Target, a hemerythrin-like domain-containing protein: MVSGPGLKQVDSHAAIHEAALSEARELNDILTQLLKDEQKEKALEIAYITVEHWETRTLRHAEAEENGLYKDLVEESPELENDVIALTRDHNTMRYFVKKIKETLENEGINDEVLQQFHALVHVDMFHNLEEERILPHH

Starting binder, a nanobody (VHH) numbered sequentially along its chain: QVQLQESGGGLVQAGGSLRLSCAASGSSIIFKIMGWYRQAPGKQREFVAISFGEAAAYAGSVKGRFTISRDNAKNTVYLQMNSLEPEDTAVYYCNVLDRGRDYWGQGTQVTVSA

The two are predicted to dock like this:
């Protein structure tokens, strides 16, 4: 658990990302088990909460980073502009996956394609977080 | 094993509000999917709302009127029900999904009069 003055530092930032990713993996594990057990009605419910988790936990944080942290970083270190563009591209990739998942859920329901796309989100976010840690000042 | 205890049900006029509580014991609700379901007489139990962390999802019939929330420190989940309609009359059940299994509370009666 991270608490106290360190919550505004790079290490606290990374811990927030890691917690969100761990939660997403847990949801993917639950979905995998429900689909294996043929509990499709429950799996669909969990799929919608998983989408909401990505939208509220990760993608709203991503928007805040784009409008704050990333602008500050480029202002202080202009040589990082291309790195920040790449980090923003990761966020857009995740937005595209969430949009595709929502379309599939609406039109076809929960299926293997949706589960594969949820796993893809985890992998994109893992790569993104590693690159972000490399770029951000470390304490 | 988790145990769930609902409270807050009662009789209310159409258009009114109620807040249901579900206290969990025996296990933490952190990282668990918590939900509310309801069963009207002669009908199957139906989904109302679920929560995981800060995320929530709702049945279409209650979206915009009902809000699920949680207080992890109190090990409690809530359902705020606004703009109640007679069709919301049912026994409301708290639910947790833990390692692929559903656990249920005893239920609390909500009756909405015209």
């Amino acid at each position: 658990m991270v608490s106290g003055p360190g919550l505004k530092q790079v290490d606290s930032h990374a811990a927030i990302h890691e917690a969100a990713l761990s939660e997403a993996r847990e949801l993917n594990d639950i979905l995998t088990q429900l689909l294996k057990d043929e509990q499709k009605e429950k799996a669909l419910e969990i799929a919608y909460i998983t989408v909401e988790h990505w939208e509220t936990r990760t993608l709203r944080h991503a928007e805040a980073e784009e409008n704050g942290l990333y602008k500050d970083l480029v202002e202080e270190s202009p040589e990082l502009e291309n790195d920040v563009i790449a980090l923003t591209r990761d966020h857009n990739t995740m937005r595209y996956f969430v949009k595709k998942i929502k379309e599939t859920l609406e039109n076809e329901g929960i299926n293997d394609e949706v589960l594969q796309q949820f796993h893809a989100l985890v992998h994109v976010d893992m790569f993104h977080n590693l690159e972000e840690e490399r770029i951000l000042p470390h304490h | 094993q988790v145990q769930l205890q609902e409270s807050g049900g009662g009789l209310v006029q159409a258009g009114g509000s109620l807040r249901l509580s579900c206290a969990a014991s025996g296990s933490s609700i952190i990282f668990k999917i918590m939900g509310w379901y309801r069963q009207a007489p002669g009908k199957q139990r139906e989904f109302v709302a679920i929560s995981f962390g800060e995320a929530a999802a709702y049945a279409g019939s209650v979206k915009g009127r009902f809000t699920i929330s949680r207080d992890n420190a109190k090990n409690t989940v809530y359902l705020q029900m606004n703009s109640l309609e007679p069709e919301d009359t049912a026994v409301y059940y708290c639910n947790v999904l833990d390692r692929g299994r559903d656990y249920w509370g005893q239920g609390t009666q909500v009756t909405v009069s015209a």

The site was a helical surface on which the target's Leu27, Ile30, Ile46 and Ile49 formed a hydrophobic patch bordered by polar and charged residues. The binder covered it with Ile33 of CDR1 and Ile50 and Phe52 of CDR2, while its framework Tyr37 and CDR3 Asn95 and Asp102 engaged the target's Lys42. All structures and outcomes here were computed, and none was tested by experiment. Each step edited the parent sequence, meaning the best design up to that point.

In step 1, the predicted effect of Ala55→Glu in CDR2 was weaker binding. The alanine had rested against the target's Ile49, Glu52 and His53, whereas the variant could not be placed reliably. A longer, acidic side chain may have crowded this spot and been repelled by Glu52.

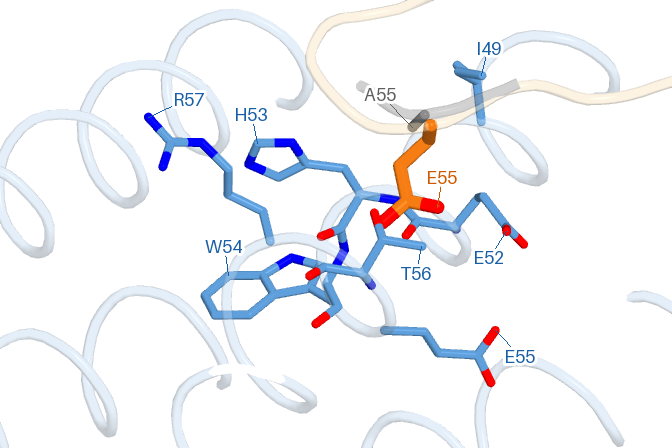
Ala55→Glu laid onto the parent pose near target Ile49, Glu52 and His53, with the old side chain gray, the new one orange and target residues blue. Each close-up shows one of several predicted models, with close polar atoms joined by dashes; the text goes by what most predictions agree on, which may be fewer bonds.

Step 2 gave the binder Ser51→Asn and Ala55→Leu, both in CDR2, and the predicted result was a loss of binding. Ser51 had only grazed the target's Ile49, and the variant had no dependable pose. Leucine is uncharged, so bulk at position 55 was a plausible cause, although the asparagine could not be excluded.

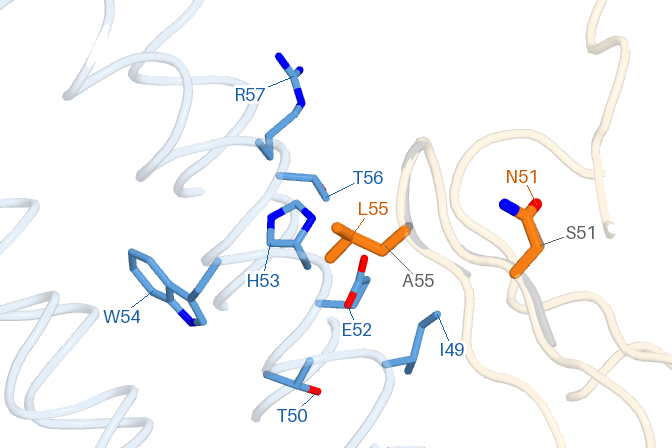
Ser51→Asn and Ala55→Leu laid onto the parent pose near target Ile49, Glu52 and His53.

When step 3 put Phe52→His into CDR2, predicted affinity fell. The phenyl ring had lain against the target's Glu23, Leu27 and Ile49, and with histidine the binding mode became uncertain. A smaller, more polar ring was probably a poor cover for the two aliphatic residues.

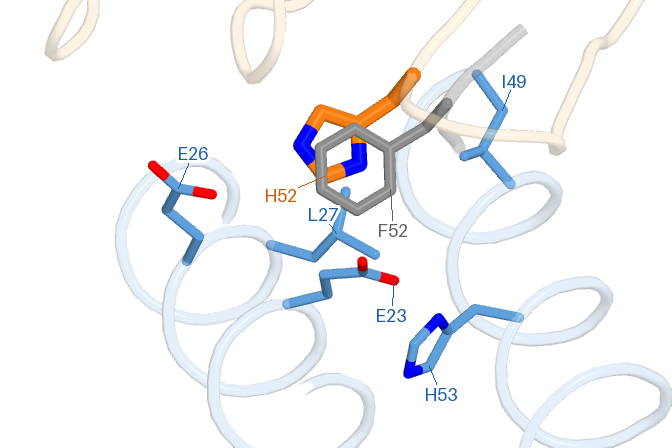
Phe52→His beside target Glu23, Leu27 and Ile49.

In step 4, the Phe31→Gly edit in CDR1 helped predicted binding greatly, and the variant became the parent sequence. Phe31 had merely brushed the target's Glu26, glycine made no persistent contact, and the binder's Leu97 lost its packing against the target's Ile46. These contacts did not explain the gain. Removing a poorly used ring may have let the loop settle more favorably.

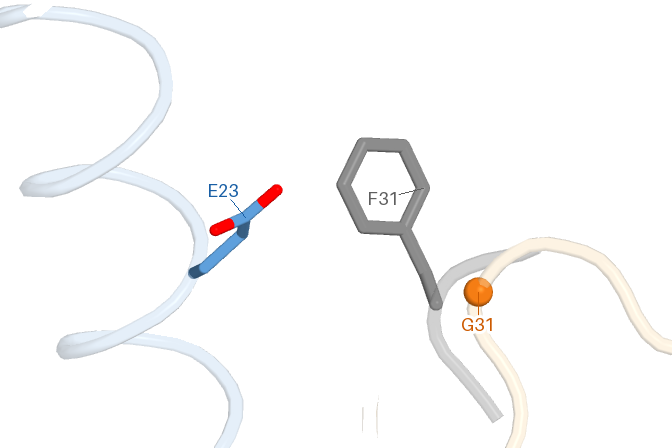
Phe31→Gly, with target Glu23 drawn.

In step 5, the binder bearing Gly53→Val in CDR2 outperformed the parent sequence in the prediction and replaced it. Glycine had made no lasting contact, but valine packed against the target's Glu23, and the neighboring Phe52 regained contact with the target's Ile49. The branched side chain probably covered the nonpolar stem of the glutamate and may also have steadied the loop.

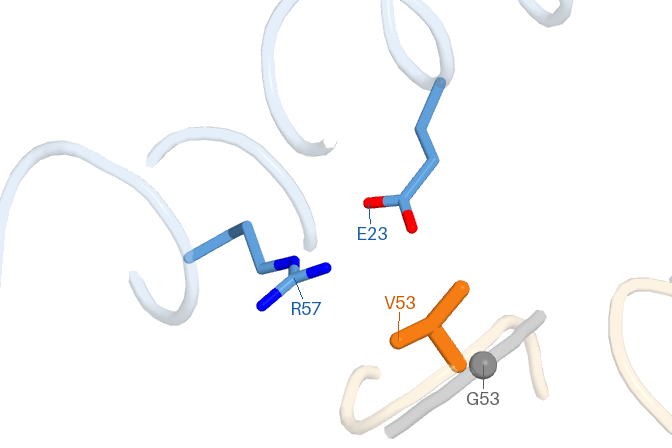
Gly53→Val beside target Glu23 and Arg57.

In step 6, the computed effect of Ile50→Trp in CDR2 with Asp102→Phe in CDR3 was much weaker binding. Ile50 had packed against the target's Ile49, and Asp102 had formed a salt bridge with the target's Lys42. No credible pose emerged for the variant. Tryptophan may have been too large, and phenylalanine could not supply the lost charge, but the two effects were not separated.

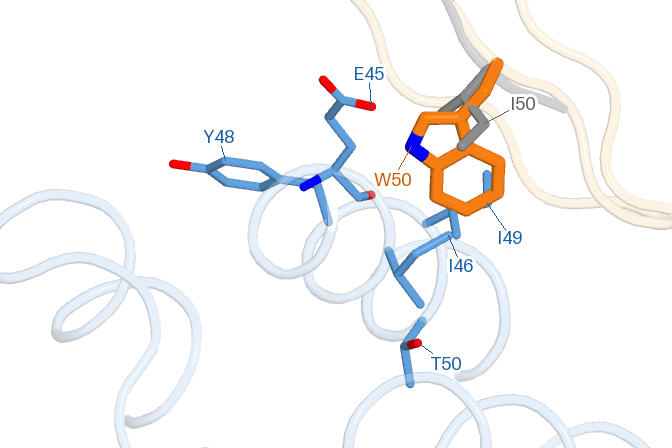
Ile50→Trp laid onto the parent pose near target Glu45, Ile46 and Ile49.

Step 7 gave the binder Asn95→Gln in CDR3, with essentially no change in predicted binding, and the parent sequence was kept. Asparagine had hydrogen-bonded to the target's Lys42, which the longer glutamine scarcely reached. That bond appeared dispensable, perhaps because the lysine had other partners on the binder.

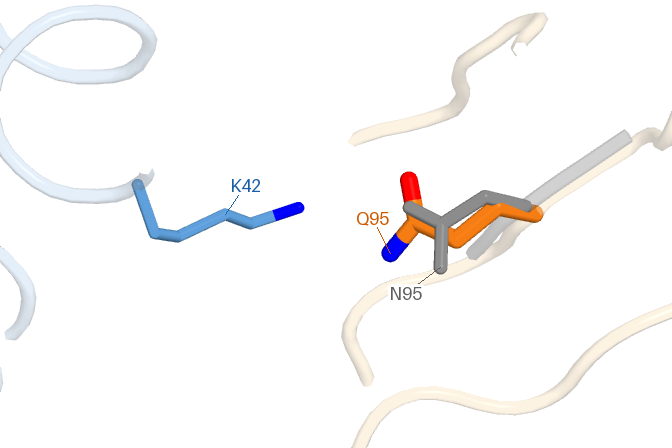
Asn95→Gln beside target Lys42.

When step 8 introduced Ile50→Thr, modelled affinity dropped. Threonine still packed against the target's Ile49, and the binder's Leu97 gained contacts with the target's Lys42 and Ile46, so the contacts alone did not account for the decline. A shorter side chain carrying a hydroxyl presumably buried less hydrophobic surface.

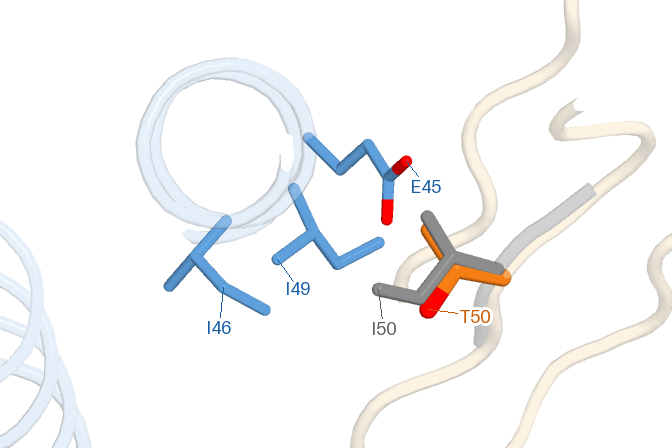
Ile50→Thr beside target Glu45, Ile46 and Ile49.

In step 9, the paired Ser51→Gly and Ala55→Gly edits hurt predicted binding severely. The variant could not be positioned with confidence. It lacked the methyl group that had met the target's Ile49, Glu52 and His53, and two added glycines may have left CDR2 too flexible. Neither edit could be blamed individually.

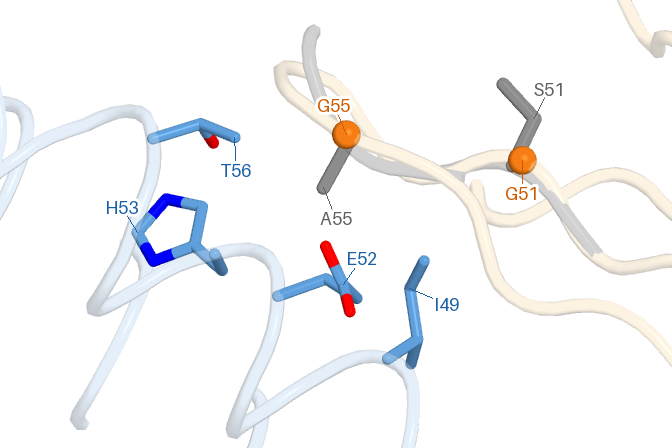
Ser51→Gly and Ala55→Gly laid onto the parent pose near target Ile49, Glu52 and His53.

In step 10, the binder bearing Ile50→Met and, in CDR3, Gly100→Thr was predicted to surpass the parent sequence, and both edits were carried forward. Where isoleucine had packed only against the target's Ile49, methionine also reached Glu45 and Ile46, plausibly because its flexible, unbranched chain could follow the helix surface. Threonine met the target's Gln33 from a position that had lacked a stable contact. Either edit, or both, could have produced the gain.

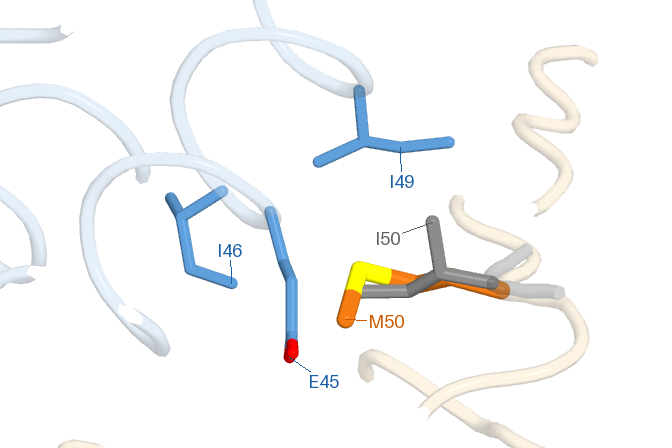
Ile50→Met beside target Glu45, Ile46 and Ile49.

In step 11, Ala57→Val in CDR2 was predicted to make binding neither stronger nor weaker, and the edit was not kept. Valine preserved the alanine's packing against the target's Tyr48 and Ile49 and extended it to Glu52. The binder's Asn95 also recovered a hydrogen bond to the target's Lys42 that the current parent sequence lacked. There seemed to be room for a slightly larger group, but little reward for filling it.

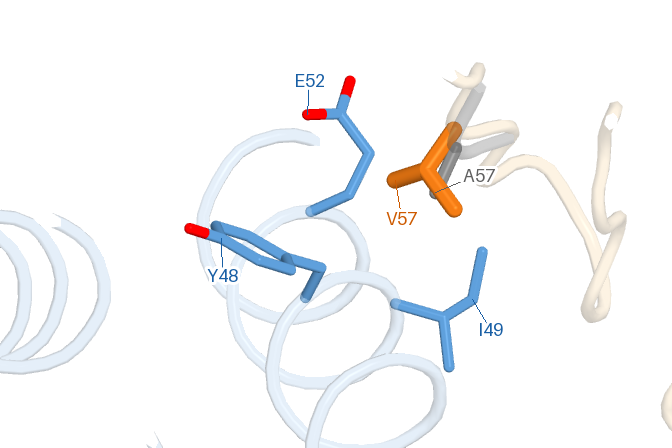
Ala57→Val beside target Tyr48, Ile49 and Glu52.

Step 12 gave the binder Ile33→Val in CDR1 together with Ala57→Val, and the expected result was no appreciable change in binding, so the parent sequence stood. The shorter residue at position 33 held on to the target's Ile46 but no longer reached Leu27. The binder's Val57 and Asn95 behaved as in step 11. Since Val57 alone had been neutral, the lost Leu27 contact apparently cost little in this combination.

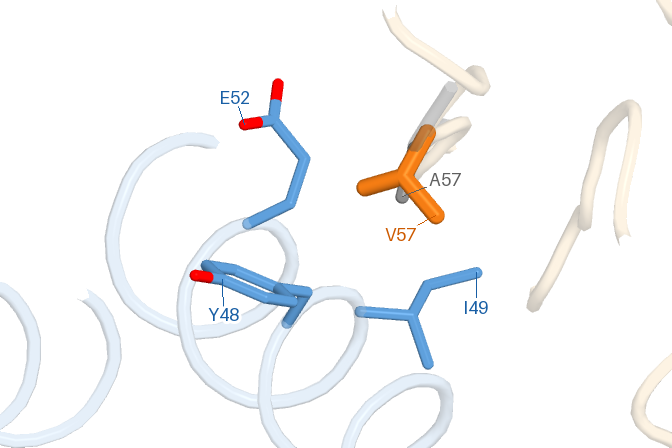
Ala57→Val in the double variant, beside target Tyr48, Ile49 and Glu52.

When step 13 put Phe52→Leu into the binder, predicted affinity fell sharply. In the parent sequence the ring spanned the target's Glu23, Leu27, Ile49 and His53, whereas leucine retained only Leu27 and Ile49. The binder's Ile33 also lost contact with Leu27, and its Val53 with Glu23. Hydrophobicity alone seemed insufficient, and the broad ring probably supported the packing around it.

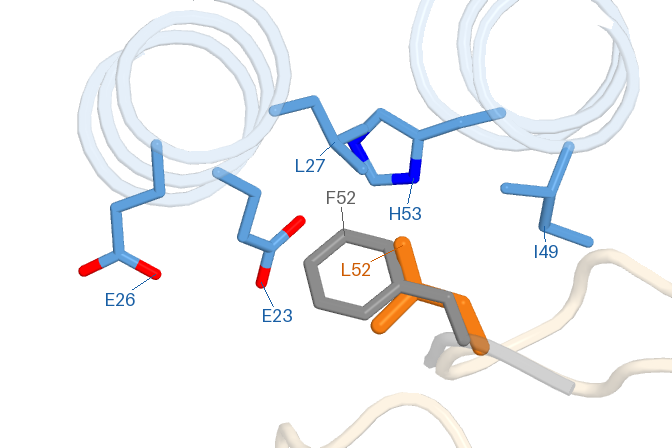
Phe52→Leu beside target Glu23, Leu27, Ile49 and His53.

In step 14, the Phe52→Met edit was strongly detrimental to modelled binding. The pose shifted, and methionine lay against the target's Glu26, Leu27 and Ile30, keeping only Leu27 of the ring's partners. The binder's Ile33 traded Leu27 for Ile30, its framework Phe47 traded Glu45 for Ile49, and its Met50 lost Glu45. A new backbone hydrogen bond between binder Val53 and target Glu26 did not compensate. Together with histidine and leucine, this suggested that the position needed a large, flat, nonpolar side chain.

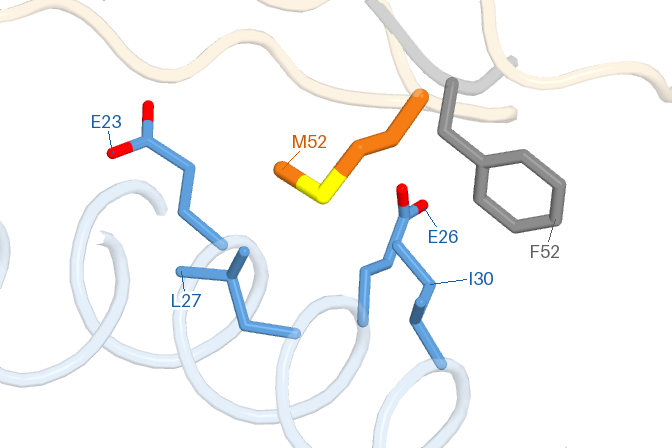
Phe52→Met, with the old binder laid onto the new pose, beside target Glu26, Leu27 and Ile30.

In step 15, the binder bearing Ser51→Tyr performed much like the parent sequence in the prediction and was not adopted. Tyrosine, like serine, made only glancing contact with the target's Ile49. Tolerance of so large a residue suggested that this side chain pointed mostly away from the interface.

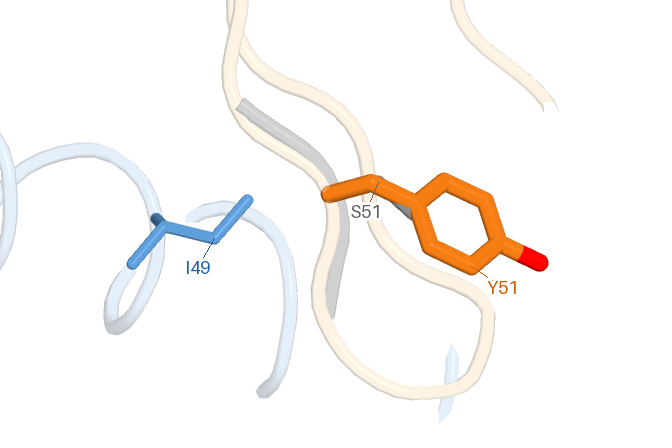
Ser51→Tyr beside target Ile49.

The best design overall came from step 10 and carried Phe31→Gly, Ile50→Met, Gly53→Val and Gly100→Thr. It had a confidently modelled interface and was predicted to bind far better than the starting binder.

Final sequence: QVQLQESGGGLVQAGGSLRLSCAASGSSIIGKIMGWYRQAPGKQREFVAMSFVEAAAYAGSVKGRFTISRDNAKNTVYLQMNSLEPEDTAVYYCNVLDRTRDYWGQGTQVTVSA

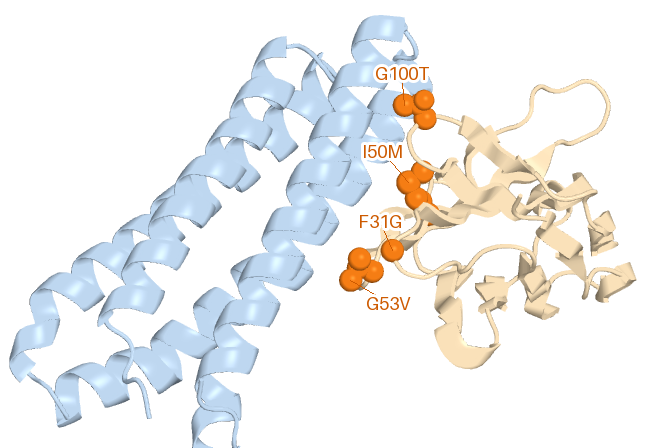
The whole final complex, with the target pale blue, the binder pale orange and the side chains that differ from the start shown as orange spheres.

Overall, the predictions favored close nonpolar coverage of the target's Leu27, Ile46 and Ile49, chiefly by CDR2. They favored phenylalanine at binder position 52, a medium-sized hydrophobic residue such as methionine at 50, valine over glycine at 53, alanine at 55 and glycine over phenylalanine at 31. Around this core, the best model had salt bridges from binder Asp102 to target Lys42 and from binder Glu54 to target Arg57, hydrogen bonds from binder Tyr37 to target Lys42 and Glu45, and binder Thr100 against target Gln33, although none was tested in isolation. Binder positions 33, 51, 57 and 95 tolerated some substitution without predicted benefit. The predictions argued against histidine, leucine or methionine at 52, threonine at 50 and glutamate at 55. They also disfavored, as pairs, Asn51 with Leu55, Gly51 with Gly55, and Trp50 with Phe102.